Scientist: The target is a CYTH domain-containing protein from Bacteroidota: MPKEIERKFLVDKTLWQQLEKPQGTYLRQGYLSTDPARTVRVRIAGERAYLTIKGKTTGISRSEWEYPIPLADARALLDELIPASIEKRRYVIEFEGRHWEVDAFEGANQGLLVAELELQSEEEAFALPPGWTGRYQRMPAM

The starting minibinder is: ESAEENFEKLEKVLLIYAESLPEEDKENFKEYLEELEEYFEKKGTSAEQVVLVLFELFDDLDDDMKDAIQEIKKKAQ

A model of the two together, with the target as the first chain:
């Protein structure tokens, strides 16, 4: 029963500037394949790097494989084979007893802020910080 | 093709998706798209970056939406 229930929100920039923030994790990522049937992502996360392969959604699940890879290889892949990449810093923020992941995009997308919260069930109640905008939750079967 | 043209095509697909949402979520999603559009226009974000960011943000959308995003990416190349 590995259901992933997430809610994603735009983050108010003023609220974000006022928050005391922990150390964030630098992320740089791009795609060798964006084919929905075989997505291949290279991601640098701090001093670690990963190769992630996702298959097409079939019924209630989506196959995923993730492998740690050498950091030097991830840099080479992103520099040599991936024409455009995303840079962001991911923060884990505690608000009213919950841990939120906030991605602060950098570089070409600087200023974009997106938060997400993982829930135990679709009916779970939670407090939303003022000014954060809700977004449609992913269905467990999709 | 320009970033504006590619975003307009993607926006149409996402607005069709928005119509499948519960009524209370439709306006929130449409406002979210409007904020993203304004952000990308102010920054002068390239079509390639727009598609990449939307692919990352909407990775959990259904396969039809992902196919639409991929099609826009092919045309941007």
């Amino acid at each position: 029963m590995p259901k992933e229930i997430e809610r994603k929100f735009l983050v108010d920039k003023t609220l974000w500037q006022q928050l005391e923030k922990p150390q964030g994790t630098y992320l740089r990522q791009g795609y060798l394949s964006t084919d929905p049937a075989r997505t291949v992502r290279v991601r640098i996360a701090g001093e670690r790097a990963y190769l992630t392969i996702k298959g097409k959604t079939t019924g209630i699940s989506r196959s995923e494989w993730e492998y740690p890879i050498p950091l030097a290889d991830a840099r080479a892949l992103l520099d040599e084979l991936i024409p455009a990449s995303i840079e962001k810093r991911r923060y884990v923020i505690e608000f009213e007893g919950r841990h939120w992941e906030v991605d602060a995009f950098e570089g070409a997308n600087q200023g974009l802020l997106v938060a997400e919260l993982e829930l135990q069930s679709e009916e779970e109640a939670f407090a939303l910080p003022p000014g954060w905008t809700g977004r449609y939750q992913r269905m467990p079967a999709m | 093709e320009s970033a504006e043209e590619n975003f307009e095509k993607l926006e149409k697909v996402l607005l069709i998706y928005a119509e499948s949402l519960p009524e209370e979520d439709k306006e929130n999603f449409k406002e979210y798209l409007e904020e993203l559009e304004e952000y990308f226009e102010k920054k002068g974000t390239s079509a390639e970056q727009v598609v990449l960011v939307l692919f990352e943000l909407f990775d959990d959308l259904d396969d039809d939406m992902k196919d639409a995003i991929q099609e826009i990416k092919k045309k941007a190349q």

Colleague: All structures and outcomes here are computed, with no experimental measurement.

Scientist: What does p.Lys43Trp + p.Glu56Leu + p.Phe58Asp do to the starting binder, our template? Lys43 in helix 2 grazes target Ala108 and Gln110, and loop residue Phe58 has no steady contact. Glu56 in helix 3 hydrogen-bonds to target Gln29 and Tyr31 and salt-bridges to Arg43 and Lys88.

Colleague: Predicted affinity decreases sharply, with no reliable pose. Leucine cannot make those polar bonds, a plausible cause, though the other substitutions may contribute.

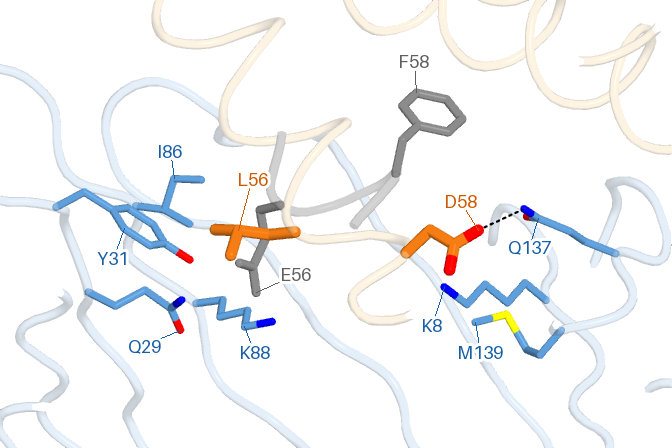
p.Glu56Leu + p.Phe58Asp near target Gln29, Tyr31 and Lys88, with old side chains gray, new ones orange and target residues blue. In every panel, a dashed line is a polar contact in that particular model; the text goes by what most predictions agree on, which may be fewer bonds.

Scientist: And p.Tyr32Trp + p.Tyr39Gln, in helix 2? Tyr32 touches target Leu10, while Tyr39 lies along Asn109 to Leu112, hydrogen-bonding to the backbone.

Colleague: Predicted binding is about the same, so the template stays. Trp32 also reaches target Leu112, while Gln39 keeps only a bond to the Gln110 backbone. Gain and loss may cancel.

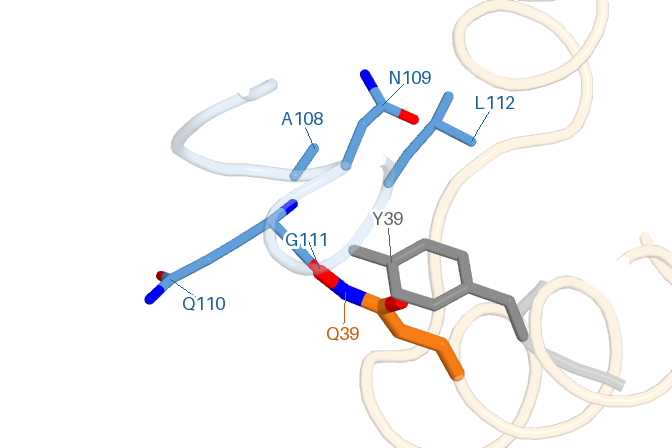
p.Tyr39Gln beside target Asn109 to Leu112.

Scientist: What about p.Asn28Thr + p.Val53Gln + p.Asp60Ile? Asn28 in helix 2 has no regular partner. Val53 in helix 3 brushes target Ile86, Asn109 and Leu112, and loop residue Asp60 sits near the like-charged target Glu6.

Colleague: This design underperforms badly in silico and finds no dependable placement. Polar glutamine may suit Val53's largely hydrophobic surroundings poorly.

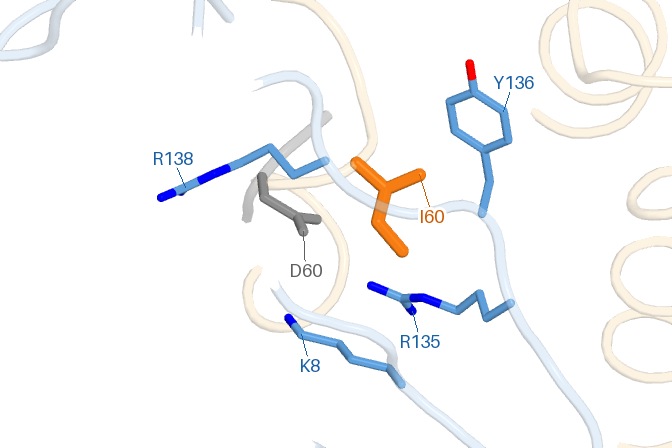
p.Asp60Ile overlaid on the template's pose, near target Lys8, Arg135 and Arg138.

Scientist: How does p.Tyr32Arg + p.Glu48Ile fare? Tyr32 rests on target Leu10, and Glu48, in helix 3, on Ala84.

Colleague: Predicted binding is weaker and the pose uncertain. A positive charge against leucine is one possible cost.

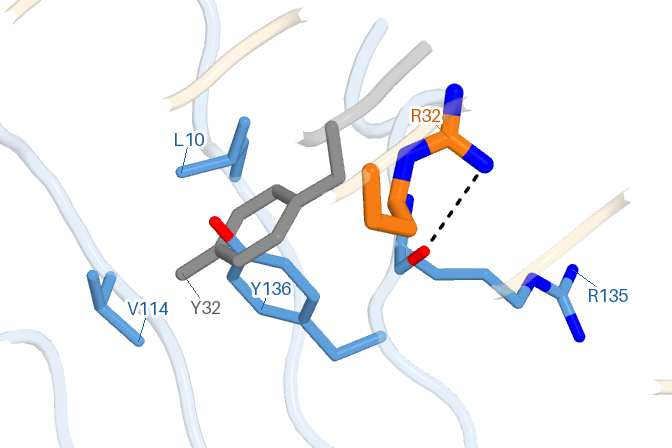
p.Tyr32Arg near target Leu10, Val114 and Arg135.

Scientist: Consider p.Gln49Leu + p.Phe58Tyr + p.Lys73Gln. Gln49 in helix 3 hydrogen-bonds to target Asn109 and the Ser85 backbone. Phe58 lacks a steady contact, and Lys73 in helix 4 bonds to target Thr34.

Colleague: The combination is predicted to impair binding, leaving no trustworthy pose. Leucine cannot bridge the two target segments as glutamine's amide does, which may matter.

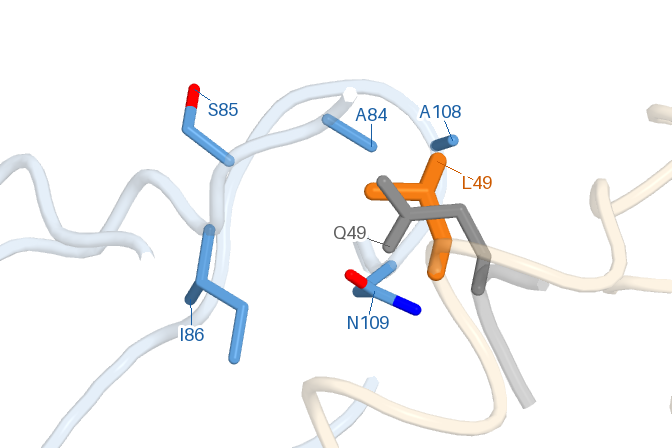
p.Gln49Leu near target Ser85, Ala108 and Asn109.

Scientist: What of p.Phe55Ile + p.Asp60Glu + p.Gln70Met? Phe55 in helix 3 contacts target Tyr31, Thr34 and Thr39, and Asp60 is near Glu6. Gln70 in helix 4 bonds to target Thr34 and touches Pro36.

Colleague: Predicted affinity is essentially unchanged, and the template stands. Ile55 keeps only target Tyr31, Glu60 meets Arg138, and Met70 packs without the hydrogen bond. The Phe55 ring seems dispensable.

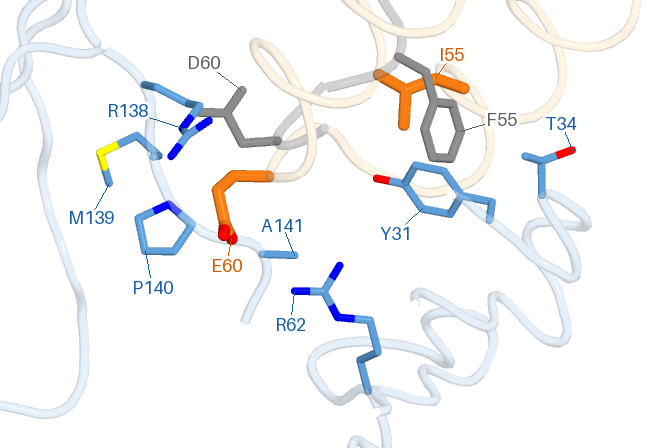
p.Phe55Ile + p.Asp60Glu near target Tyr31, Thr34 and Arg138.

Scientist: And p.Phe55Ser + p.Leu57Tyr + p.Asp60Tyr? Besides the Phe55 and Asp60 contacts just described, Leu57 in helix 3 touches target Val114 and bonds through its backbone to Lys8.

Colleague: It underperforms in silico, without a settled pose. Tyrosine may be too bulky beside target Val114, but nothing isolates that effect.

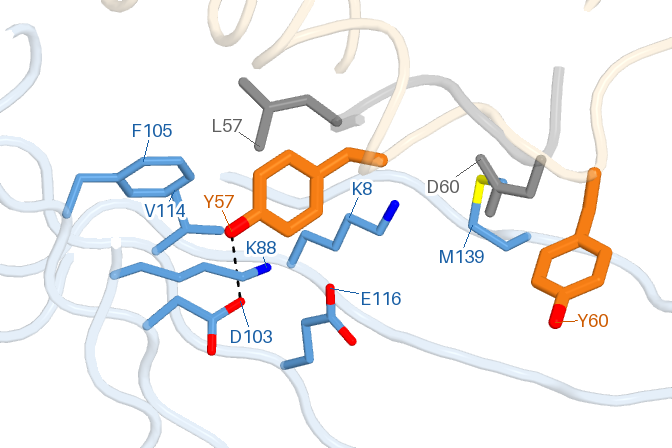
p.Leu57Tyr + p.Asp60Tyr near target Lys8, Phe105 and Val114.

Scientist: Take p.Gln49Met + p.Leu57Ala + p.Phe58Pro. Gln49 links target Ser85 and Asn109, Leu57 meets Val114, and Phe58 has no regular target partner.

Colleague: Predicted binding is much weaker, and no convincing complex emerges. Losing both the amide's bonds and leucine's packing could explain it, and proline may distort the loop.

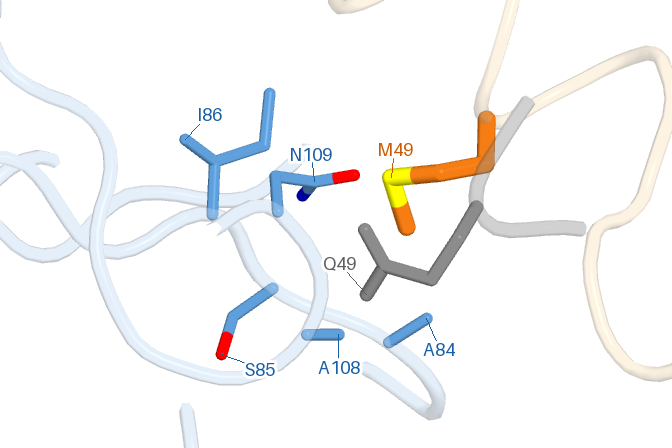
p.Gln49Met overlaid on the template's pose, near target Ser85 and Asn109.

Scientist: What happens with p.Thr45Ile + p.Leu52Ser + p.Asp63Gln? Loop residue Thr45 skims target Ala108 and Asn109. Leu52 in helix 3 nestles against target Tyr31 and Ala84 to Ile86, and Asp63 in helix 4 touches Lys56.

Colleague: Predicted affinity decreases, and the placement is unreliable. Small, polar serine probably leaves Leu52's hydrophobic patch uncovered.

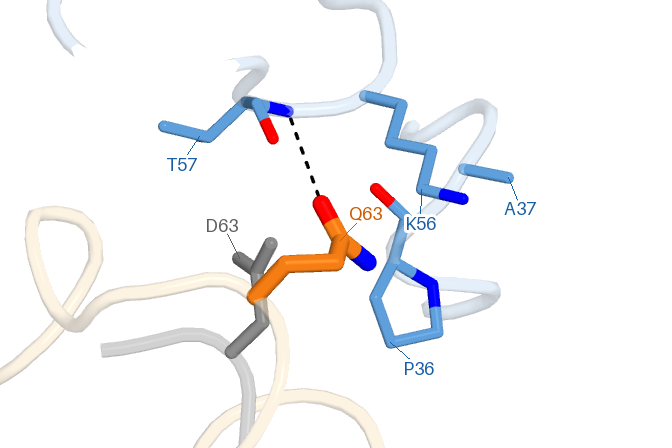
p.Asp63Gln near target Pro36, Lys56 and Thr57.

Scientist: And p.Glu48Val + p.Gln49Lys + p.Gln70Tyr? The old residues contact target Ala84, Ser85 with Asn109, and Thr34 with Pro36, respectively.

Colleague: These are predicted to impair binding, with no firm pose. Lysine donates hydrogen bonds but cannot accept them, so it may be a poor stand-in for Gln49.

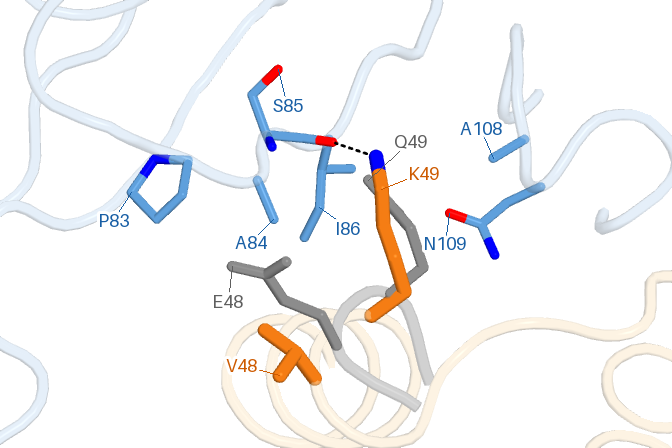
p.Glu48Val + p.Gln49Lys near target Ala84, Ser85 and Asn109.

Scientist: How about p.Tyr39Phe + p.Phe55His + p.Asp59Pro? Tyr39 bonds to the target's Asn109 and Gln110 backbone, Phe55 lies against Tyr31, Thr34 and Thr39, and loop residue Asp59 salt-bridges to target Lys54 and Arg62.

Colleague: This design outperforms in silico and becomes the template. Phe39 still covers target Asn109, Gly111 and Leu112, His55 has no steady contact, and Pro59 grazes Lys8. Binder Tyr32 gains packing on target Lys8. With so many contacts lost, the gain is hard to explain, though proline might stiffen the loop.

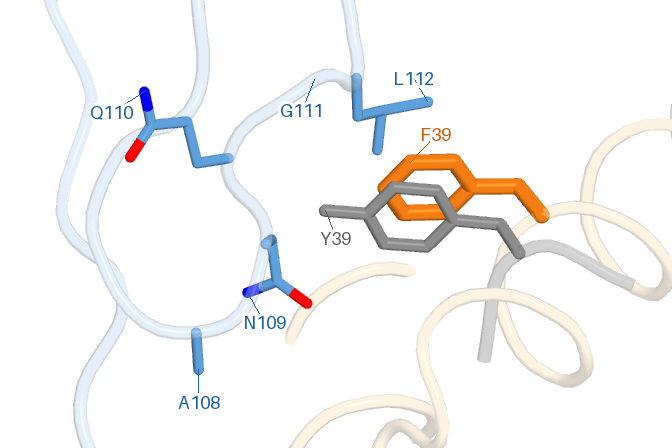
p.Tyr39Phe beside target Asn109, Gly111 and Leu112.

Scientist: From there, what does p.Glu35Trp + p.Phe39Val do? Glu35 in helix 2 touches target Leu10 and pairs with Arg135, and Phe39 covers the loop around Gly111.

Colleague: Predicted affinity decreases steeply, with no credible pose. Tryptophan forfeits the salt bridge, and valine may be too short to reach that loop.

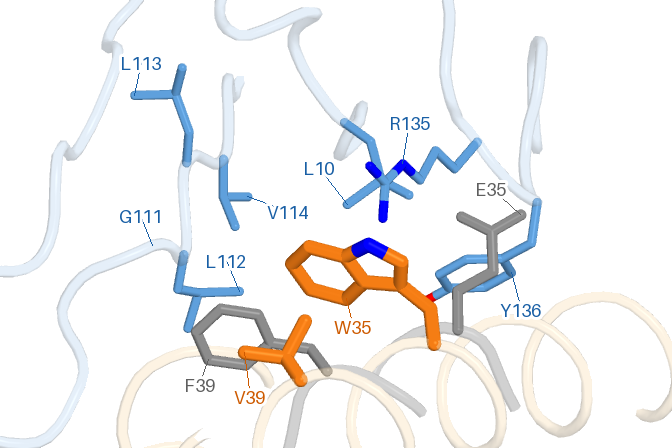
p.Glu35Trp + p.Phe39Val near target Leu10, Leu112 and Arg135.

Scientist: And p.Tyr32Trp + p.Glu48Arg + p.Leu57Phe? Tyr32 now contacts target Lys8 to Leu10 and Gln137, Glu48 touches Ala84, and Leu57 meets Lys8 and Val114.

Colleague: Predicted binding is weaker. Arg48 and Phe57 keep the same partners, but Trp32 trades target Lys8 and Phe9 for Arg135. That shift might cost something, although Trp32 appeared earlier without a net loss.

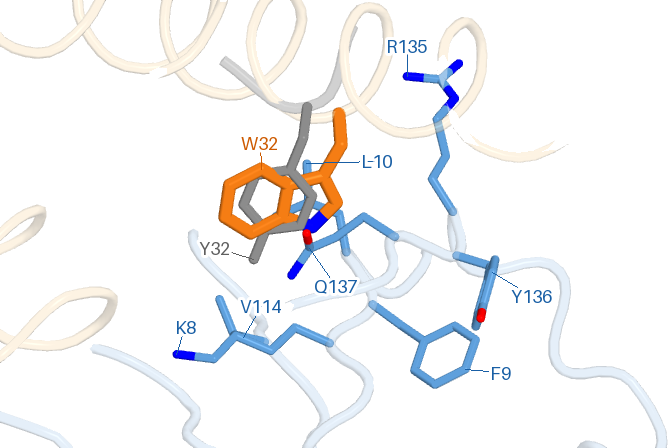
p.Tyr32Trp near target Lys8, Leu10 and Arg135.

Scientist: What about p.Phe40Gln + p.Lys43Leu, in helix 2? Phe40 only brushes target Asn109, and Lys43 now bonds to the Gln110 backbone.

Colleague: The pair is predicted to impair binding severely, and no reliable pose remains. One lost bond hardly explains that, so Phe40 may support the binder's own fold.

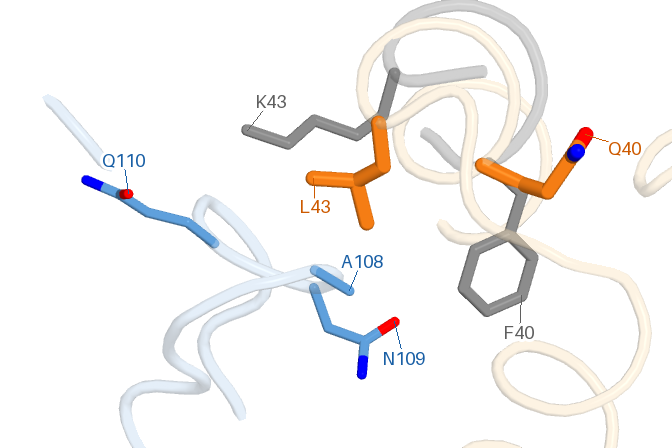
p.Phe40Gln + p.Lys43Leu near target Ala108, Asn109 and Gln110.

Scientist: Consider p.Asn28Thr + p.Glu35Gln + p.Glu56Trp. Asn28 grazes target Gln137, Glu35 pairs with Arg135, and Glu56 bonds to Gln29 and pairs with target Arg43, Lys88 and Arg90.

Colleague: It underperforms in silico. Thr28 touches target Arg135, Gln35 keeps only Leu10, and Trp56 spreads over Leu27, Gln29, Ile86 and Lys88. Extra packing apparently fails to repay the lost salt bridges.

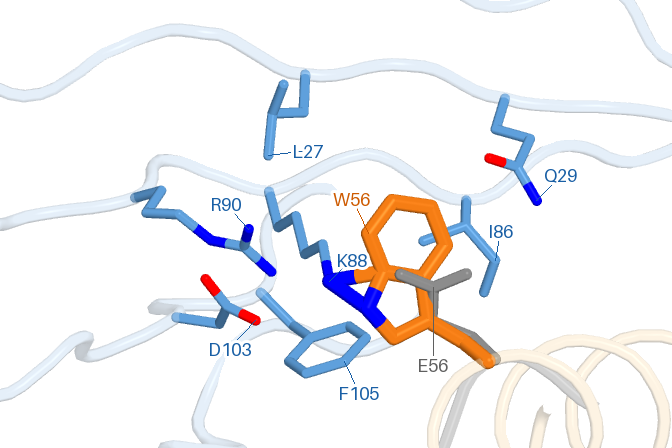
p.Glu56Trp near target Leu27, Gln29, Ile86 and Lys88.

Scientist: And p.Tyr32Lys + p.Glu56Gln + p.Pro59Glu? Tyr32 lies along target Lys8 to Leu10, Glu56 faces the basic cluster around Lys88, and Pro59 skims Lys8.

Colleague: Predicted binding is far weaker, with the pose unresolved. Gln56 keeps the shape but lacks the charge, and Lys32 may be repelled by target Lys8. Either could contribute.

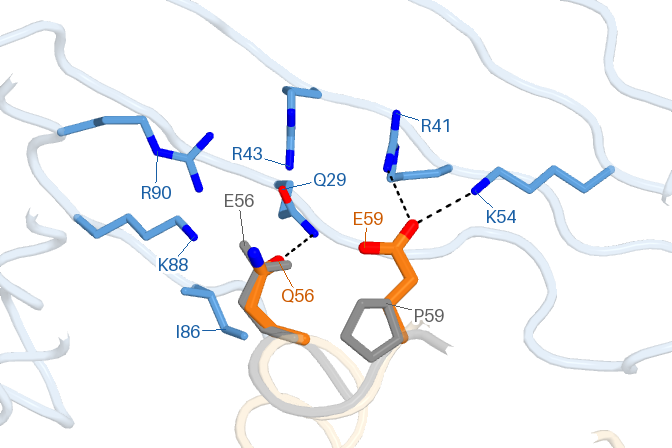
p.Glu56Gln + p.Pro59Glu near target Gln29, Arg43, Lys54 and Lys88.

Scientist: What of p.Phe29Asn + p.Phe39Gln? Phe29 in helix 2 has no steady target contact, while Phe39 rests on target Asn109, Gly111 and Leu112.

Colleague: Predicted affinity decreases greatly, and no dependable complex forms. Gln39 was tolerated alongside Trp32, so losing Phe29, perhaps part of the binder's core, may matter more.

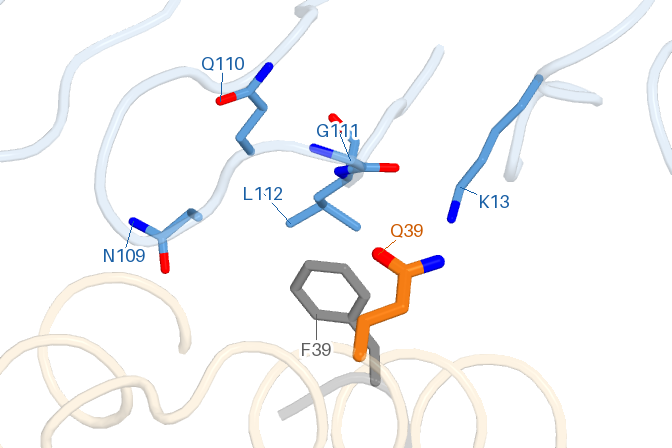
p.Phe39Gln beside target Asn109 to Leu112.

Scientist: How does p.Tyr32Phe + p.Asp60Glu fare? Tyr32 contacts target Lys8 to Leu10 and Gln137, and Asp60 now has no regular partner.

Colleague: It is predicted to improve binding greatly and becomes the template. Phe32 keeps target Lys8 to Leu10, Glu60 reaches Met142, and binder Asp62 gains a salt bridge to target Arg62. Dropping the hydroxyl may suit this partly hydrophobic strand. Glu60 brought no net gain in an earlier combination, but neither substitution is tested alone.

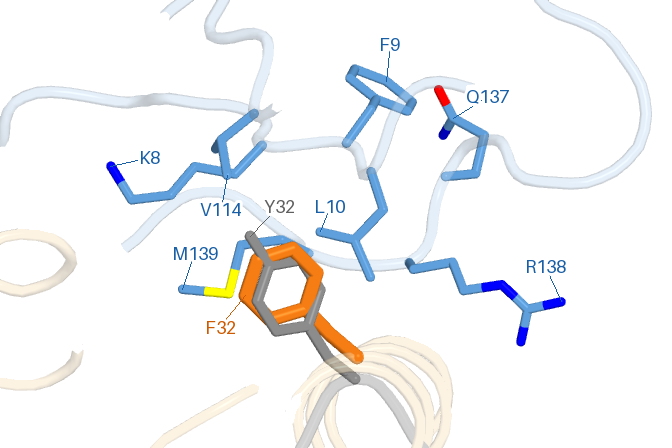
p.Tyr32Phe near target Lys8, Phe9 and Leu10.

Scientist: Which design is best overall?

Colleague: That one, which carries p.Tyr32Phe + p.Tyr39Phe + p.Phe55His + p.Asp59Pro + p.Asp60Glu and far outperforms the start in silico: ESAEENFEKLEKVLLIYAESLPEEDKENFKEFLEELEEFFEKKGTSAEQVVLVLHELFPELDDDMKDAIQEIKKKAQ

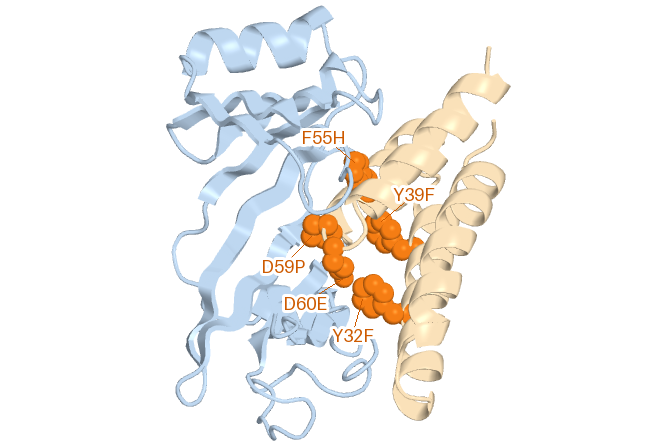
The final complex, with the target pale blue, the binder pale orange and the changed side chains as orange spheres.

Scientist: So what does this target want?

Colleague: The predictions favor phenylalanine at binder positions 32 and 39, against the target's Lys8 to Leu10 strand and the loop around Gly111. They favor leucine at 52, by target Ile86, and at 57, by Phe105 and Val114. The polar anchors are Gln49, bridging target Ser85 and Asn109, and Glu35 and Glu56, pairing with target Arg135 and Lys88. In helix 4, aspartates meet target Lys56 and Arg62. Position 55 appears more permissive.

The predictions argue against removing the anchors, placing a positive charge at 32, or making Phe29, Phe40, Leu52 or Val53 polar. Since substitutions always came in groups, each preference remains an inference.